# Minibinder design review: a bacterial NifU N-terminal domain protein

Target sequence: MTQIQAATPEDTKGIEEMLTASGYSRTAINYYINKPHMGQIADPDITSQMTGSCGDTMGIYIKMDNGVVGDAKYQVMGCAGAISAAMAVVDLIKGKDLDYARTIDDGVVFNVLEEIPVKKHHCIQLAVKTLHKALDAYRLKKSA

Starting binder sequence: NKDIFSSKKSRRESMEKELEGLIEMLKDYVKKELKKYKKIDGKSLKKIKKKNKKLLKYILRYFLKLN

Predicted starting complex, target first:
């Protein structure tokens, strides 16, 4: 199997320059370029999918391990704002219990990102809503 | 219970939406560069065009490497 070469810093420099000029912080740029934890989880314990008013679609996938988030992944059909916001949510919840995850709001996610363009702040709202939809569905499932 | 992200079509659609977002960002970037000049002459316009052709090449090359 031929190994696909990862993008070099020179390959991404132009894109990173545009992201900076658009108002993305270094943290948000790194989330977008590297896309850590992007993907799906087979047979997730907690999952949801949402389409925002902008047309962006987000999925969150969580596998529980002894009362905490053992693995978390996301998928996005959308822009750098949506991708970086989903990554921030996943980064916040890994290793945490669900009581903590339920406290996450727009402000907490924004603080992780540090800065994204004002017109992309709705992506933070979508990420938070997608998380809470998943947590609400899981809570109802367990009480049944 | 069908996951929106399960298909090859959804992967292609995700890549297309991401690329579309980068192209719109490039357009906004060009508009901002043009506004920095109170008067655009032929020399400054040629410089802006050359830079943006290079950025477009990097965007396309980035996506080819991811595929």
């Amino acid at each position: 199997m031929t190994q696909i070469q990862a993008a070099t810093p020179e390959d991404t420099k132009g894109i990173e320059e545009m992201l900076t000029a658009s108002g993305y912080s270094r943290t948000a740029i790194n989330y977008y370029i590297n896309k850590p934890h992007m993907g799906q989880i087979a047979d997730p314990d907690i999952t949801s999918q949402m389409t925002g008013s902008c047309g962006d679609t987000m999925g969150i996938y969580i596998k529980m391990d002894n009362g905490v988030v053992g693995d978390a992944k996301y998928q996005v059909m959308g822009c750098a704002g949506a991708i970086s916001a989903a990554m921030a949510v996943v980064d916040l919840i890994k290793g945490k219990d669900l009581d903590y995850a339920r406290t996450i709001d727009d402000g907490v996610v924004f603080n992780v990102l540090e800065e994204i363009p004002v017109k992309k702040h709705h992506c933070i709202q979508l990420a938070v809503k997608t998380l809470h939809k998943a947590l609400d569905a899981y809570r109802l499932k367990k009480s049944a | 219970n069908k996951d929106i992200f399960s298909s090859k079509k959804s992967r292609r659609e995700s890549m297309e939406k991401e690329l579309e977002g980068l192209i719109e960002m490039l357009k906004d970037y060009v508009k901002k560069e043009l506004k920095k000049y109170k008067k655009i002459d032929g020399k400054s316009l040629k410089k802006i065009k050359k830079k943006n052709k290079k950025l477009l090449k990097y965007i396309l090359r980035y996506f080819l490497k991811l595929n």

The target was a bacterial NIF system FeS cluster assembly protein containing a NifU N-terminal domain. The site combined a strand surface, including Thr57, Gln75 and Met77, with a helical face, including Ile15, Met18 and Tyr32. The 67-residue binder laid its N-terminal loop across the strands and its two helices against the helical face. All structures and outcomes here came from computer prediction, and none from experiment.

## The loop and the helical face

The first mutant combined F5Y, I59Q and Y62F and was a far poorer predicted binder than the starting design. Originally, binder Phe5 in the loop had rested on target residues Thr57 to Gly59 and Gln75 to Met77. In the second helix, Ile59 had touched target Met18, and Tyr62 had hydrogen-bonded to target Lys35. The mutant could not be placed reliably on the target, so there were no new contacts to show which mutation mattered.

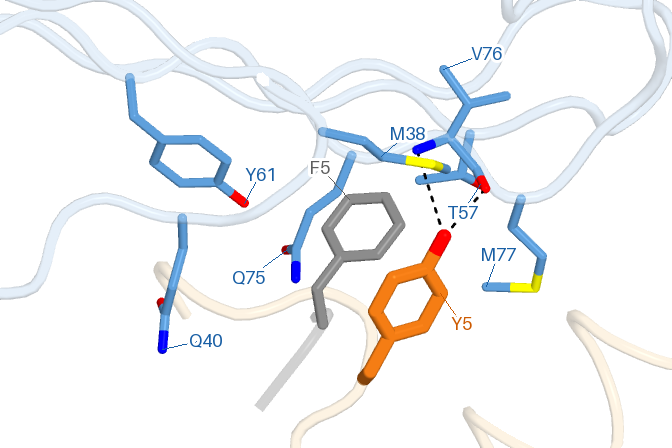
F5Y is shown with the old side chain in gray, the new one in orange, and target residues including Thr57, Gln75 and Met77 in blue. Here and below, any dashes link polar atoms that lie close in one sampled model; some don't hold up in repeat predictions, and the text doesn't count them.

Together, S10P, S14K and L22W in the first helix were predicted to diminish binding. Binder Trp22 reached beyond leucine's partner, target Tyr32, to Ile15, Met18 and Leu19, while position 14 traded a hydrogen bond to the target's Val76 backbone for one to Gln75. Binder Lys65 lost its salt bridge to target Asp11. Pro10 hardly met the target but may have disturbed its own helix, though no single cause was isolated.

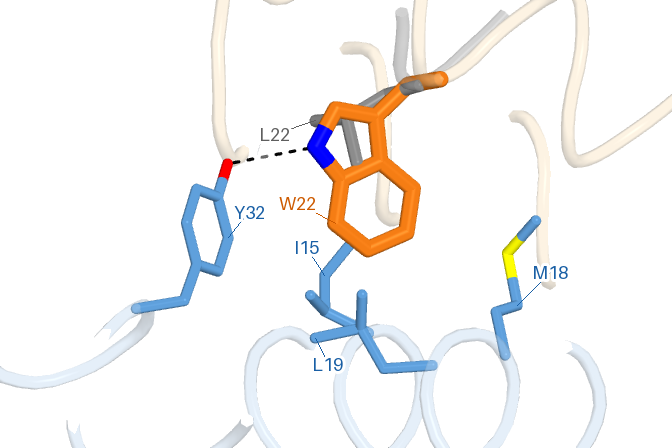
L22W is shown with target Ile15, Met18, Leu19 and Tyr32.

Y58Q, in the second helix, gave a better predicted binder and became the best design so far. The tyrosine had only grazed the target, whereas glutamine hydrogen-bonded to the backbone of target Gly14. Binder Lys17 also gained contact with target Gly78. Glycine leaves its backbone exposed, which plausibly suited a slim polar side chain more than a bulky ring.

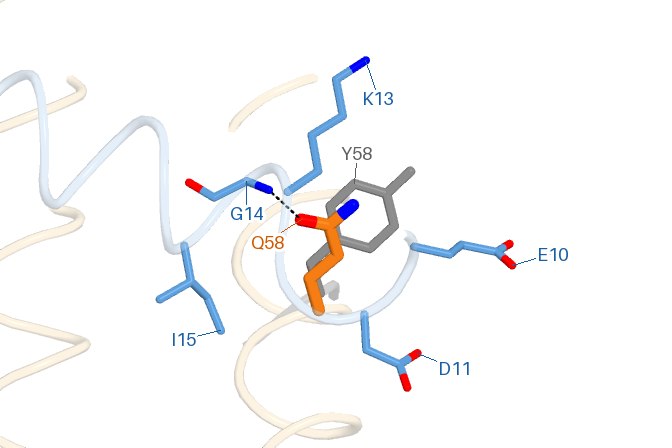
Y58Q is shown beside target Glu10, Asp11, Gly14 and Ile15.

Pairing D3N with the reversion Q58Y produced a poorer predicted binder than the best design so far. In the loop, Asn3 kept hydrogen bonds to target Gln40 and Gln49 but lost contact with target Tyr61. The restored Tyr58 lay against target Asp11 and Gly14 without the backbone hydrogen bond. Given the preceding result, the reversion was the likelier cause.

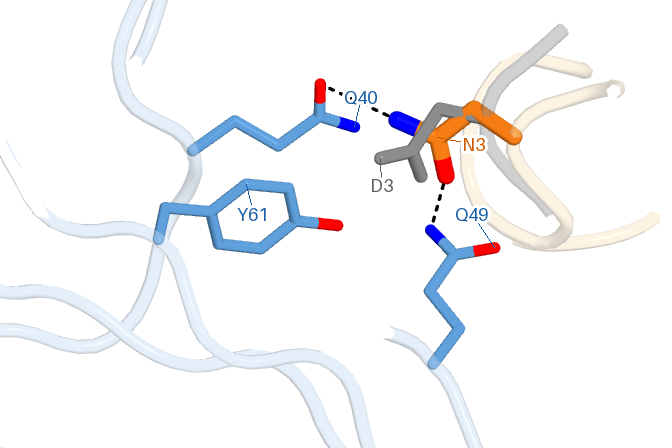
D3N is shown with target Gln40, Gln49 and Tyr61.

## Around target Tyr24 and Tyr32

M25D with Y62F was predicted to boost binding, and both mutations were carried forward alongside Y58Q. In the first helix, Met25 had leaned on target Met18, Leu19 and Ser22. Aspartate kept the Leu19 contact, hydrogen-bonded to target Tyr24 and formed a salt bridge with target Lys120, partners well suited to a carboxylate.

At binder position 62, removing the hydroxyl cost the hydrogen bond to target Lys35. The ring stayed on target Ile15 but exchanged Ala7 and Thr12 for Tyr32 and Ile33, a more hydrophobic setting. Binder Gln58 meanwhile moved its hydrogen bond to the backbone of target Glu10. Either mutation, or both, could have supplied the gain.

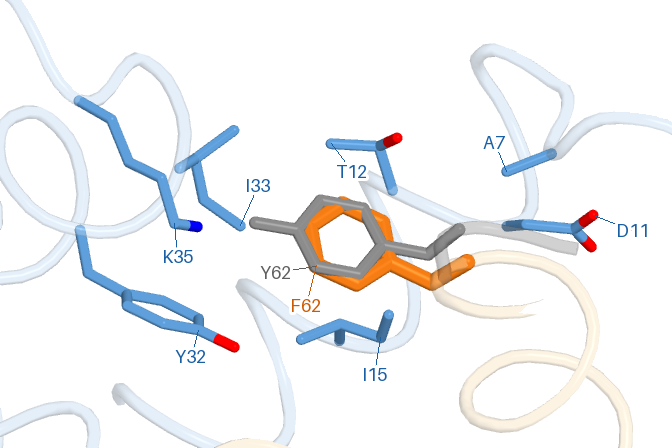
Y62F is shown among target Ala7, Thr12, Ile15, Tyr32, Ile33 and Lys35.

On its own, E18V was predicted to diminish binding sharply. From the first helix, Glu18 had hydrogen-bonded to target Tyr32, formed a salt bridge with Lys35 and packed against Tyr32 and Ile83. Valine, short and uncharged, scarcely reached the target, and binder Asp25 also lost its hold on target Tyr24. This suggested that the glutamate's reach and polar contacts helped seat the helix.

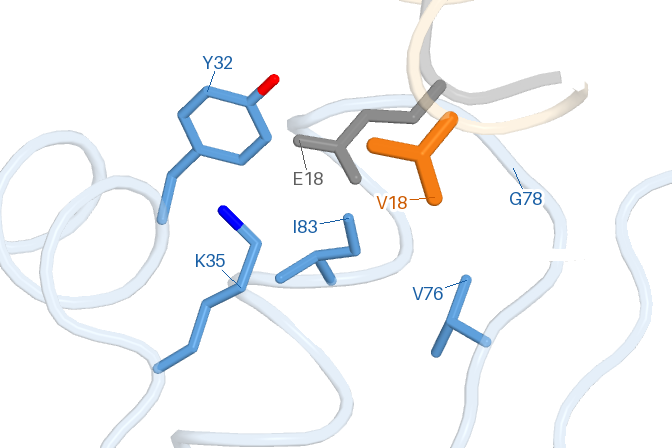
E18V is shown with target Tyr32, Lys35 and Ile83.

A mutant carrying E24P, D25E and Q58I was a much poorer predicted binder. Proline removed the salt bridge from binder Glu24 to target Lys119 and, lacking a backbone NH, may have distorted the first helix. Glu25 retained the links to target Tyr24 and Lys120, while Ile58 touched target Asp11 and Ile15 but gave up the hydrogen bond to Glu10. The contacts pointed more toward positions 24 and 58, without separating them.

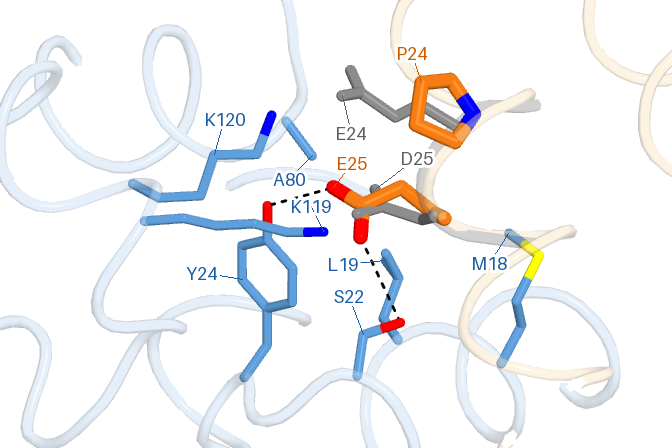
D25E and E24P are shown near target Ser22, Tyr24, Lys119 and Lys120.

## The polar rim

S10G with L66Q left predicted binding about the same and was not kept. Binder position 10 only brushed target Met77 with either residue. Near the end of the second helix, Gln66 hydrogen-bonded to target Lys35, where leucine had made no lasting contact. Binder Lys54 gained a salt bridge to target Glu10, but the loop lost contacts with target Tyr61 and Gln40, so gains and losses may have cancelled.

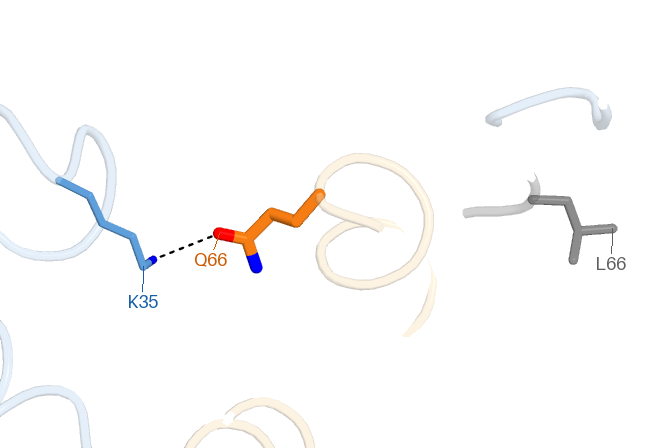
L66Q is shown beside target Lys35, with the old binder laid onto the new pose.

E24D made no appreciable difference to predicted binding. The shorter acid still formed the salt bridge to target Lys119, suggesting that this spot on the first helix tolerated either length. The binder kept Glu24.

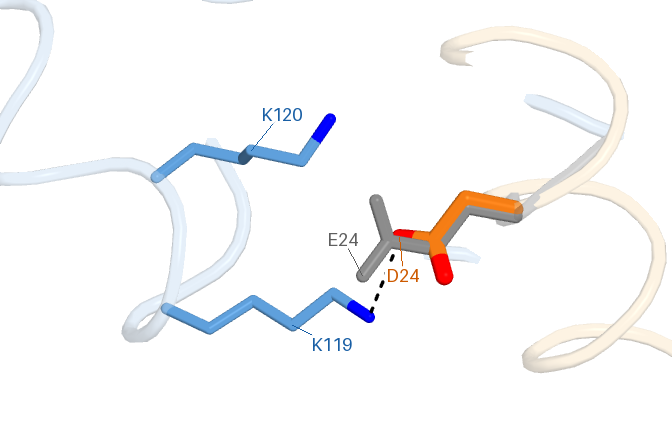
E24D is shown with target Lys119 and Lys120.

Combining D3N and E24D gave a predicted binder on a par with the best design so far, which stayed in place. Binder Asp3 had hydrogen-bonded to target Tyr61, and asparagine reached Gln40 and Gln49 as well. Asp24 this time only skimmed target Lys119, hinting that this salt bridge was dispensable or that its loss was offset.

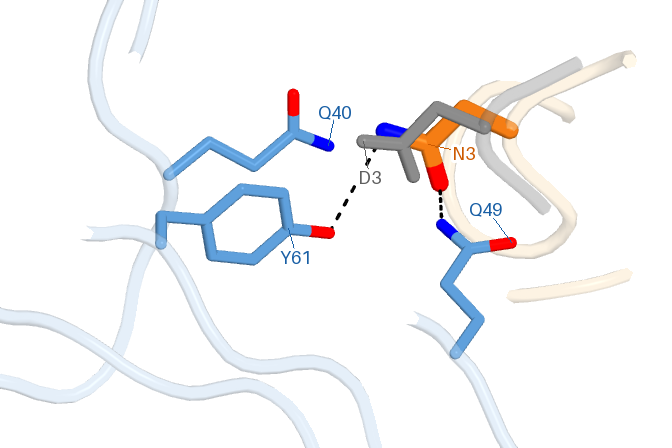
D3N, from the double mutant, is shown with target Gln40, Gln49 and Tyr61.

With D3N alone, predicted binding was essentially unchanged, and Asp3 was retained. The amide again hydrogen-bonded to target Gln40, Gln49 and Tyr61, but no longer packed against the Tyr61 side chain. Surface hydrogen bonds compete with water, which may explain why the additions brought no gain.

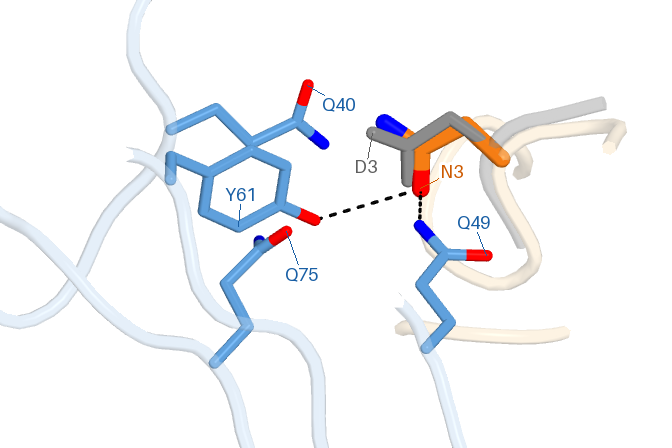
D3N is shown with target Gln40, Gln49, Tyr61 and Gln75.

## Beside target Asp11

The Q58S mutant was an equally good predicted binder and was not adopted. Binder Gln58 had hydrogen-bonded to the backbone of target Glu10 and rested on Asp11. Serine hydrogen-bonded to Asp11 instead and also touched target Ile15, so a much smaller side chain apparently sufficed when it found a polar partner.

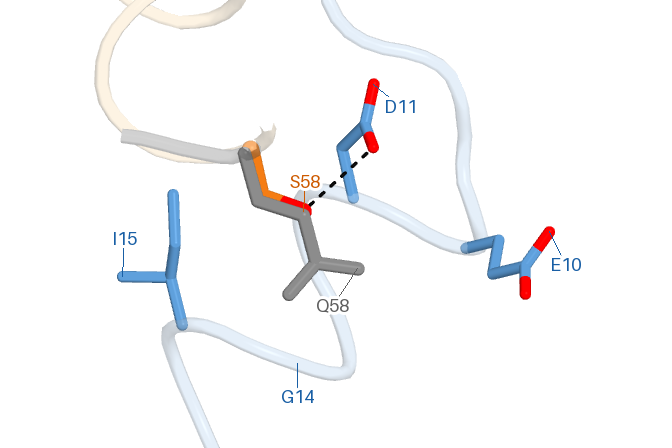
Q58S is shown with target Glu10, Asp11, Gly14 and Ile15.

Q58T was predicted to diminish binding. Threonine touched target Asp11 and Ile15 as serine had, but made no hydrogen bond, and neighbouring binder Ile59 lost contact with Ile15. Its branched side chain may have held the hydroxyl in an unhelpful orientation. Across the residues tried here, forming a hydrogen bond tracked the outcome better than size did.

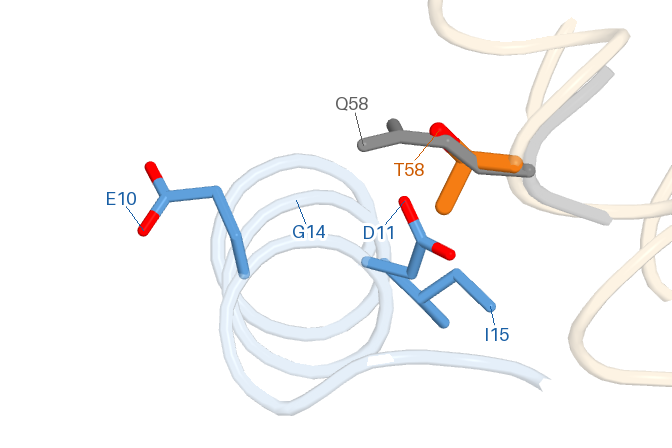
Q58T is shown beside target Glu10, Asp11, Gly14 and Ile15.

## The strand surface and the binder's ends

F5I, S14G and F63Y together made a far poorer predicted binder. Ile5 stayed on the strands but lost phenylalanine's contacts with target Gly59 and Val76, along with a backbone hydrogen bond to Gln40. Gly14 all but lost target Met77, and Tyr63 in the second helix found no stable partner. Binder Lys17 gained a salt bridge to target Asp56 while Asp25 let go of target Tyr24 and Lys120, suggesting that the first helix had shifted.

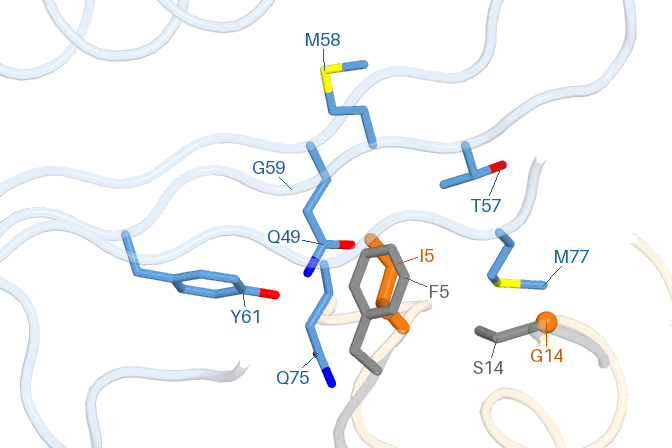
F5I and S14G are shown with target Thr57, Gly59, Gln75 and Met77.

The combination of D3L, F5I and S14N was predicted to diminish binding greatly. Binder Ile5 kept only target Gln75, Leu3 touched target Gln40 and Tyr61 without hydrogen bonding, and Asn14 preserved the contact with target Met77. A flat, nonpolar ring probably fitted best over target Gly59. Every mutant that replaced Phe5 fared far worse, although each also carried other mutations.

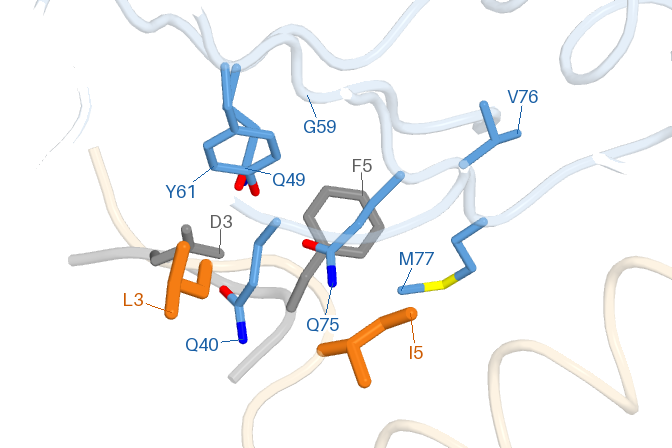
F5I and D3L are shown with target Gln40, Gly59, Tyr61 and Gln75.

I4V, F63V and L66Q together yielded a better predicted binder, and all were kept. In the loop, Val4 only grazed target Thr57, which isoleucine had packed against, and Val63 lost phenylalanine's faint contact with target Tyr32. Gln66 hydrogen-bonded to target Lys35, binder Lys54 paired with target Glu10, and binder Lys17 regained target Gly78. The Lys35 and Glu10 links had also appeared in the neutral S10G and L66Q mutant, so the contacts did not fully explain the gain.

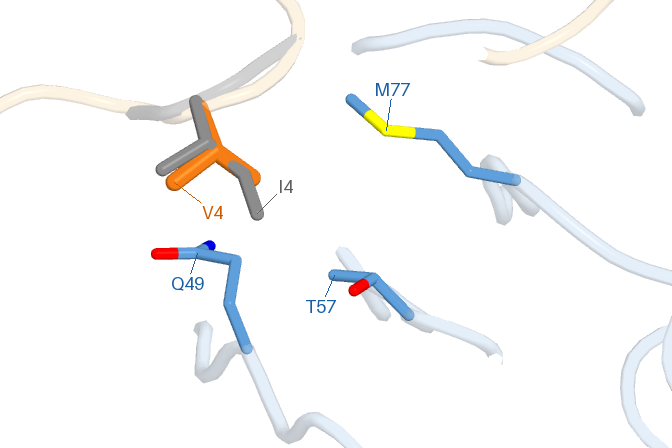
I4V is shown with target Gln49, Thr57 and Met77.

## The whole interface

The best design overall carried I4V, M25D, Y58Q, Y62F, F63V and L66Q. It was a far better predicted binder than the start, with a confidently modelled interface.

Final binder sequence: NKDVFSSKKSRRESMEKELEGLIEDLKDYVKKELKKYKKIDGKSLKKIKKKNKKLLKQILRFVLKQN

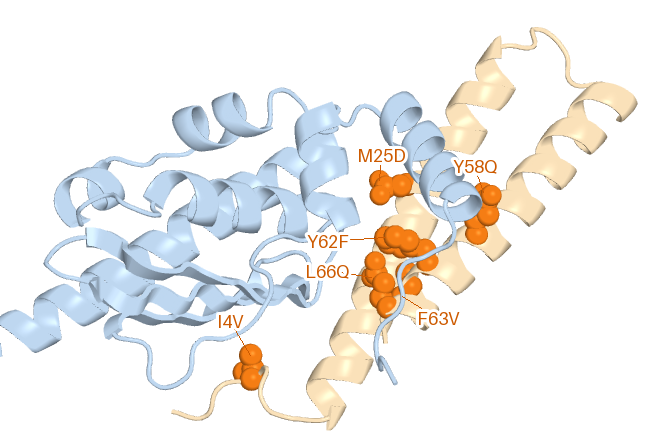
The final complex is shown with the target in pale blue, the binder in pale orange and the side chains that differ from the start as orange spheres.

The predictions favored a binder with phenylalanine at position 5 on the target's strands and glutamate at 18 reaching target Tyr32 and Lys35. Aspartate at 25, facing target Tyr24 and Lys120, and phenylalanine at 62, against target Ile15, Tyr32 and Ile33, were favored as a pair. Binder Leu26, Tyr29, Leu55 and Ile59 supplied hydrophobic cover for target Met18. Position 58 did best with glutamine or serine, although Gln58 kept only its packing against target Asp11 in the final model. At the rim, position 3 accepted aspartate or asparagine, and position 24 either acid.

The predictions argued directly against valine at 18 and against tyrosine or threonine at 58. Less directly, through combined mutations, they warned against replacing Phe5 or putting proline in the first helix.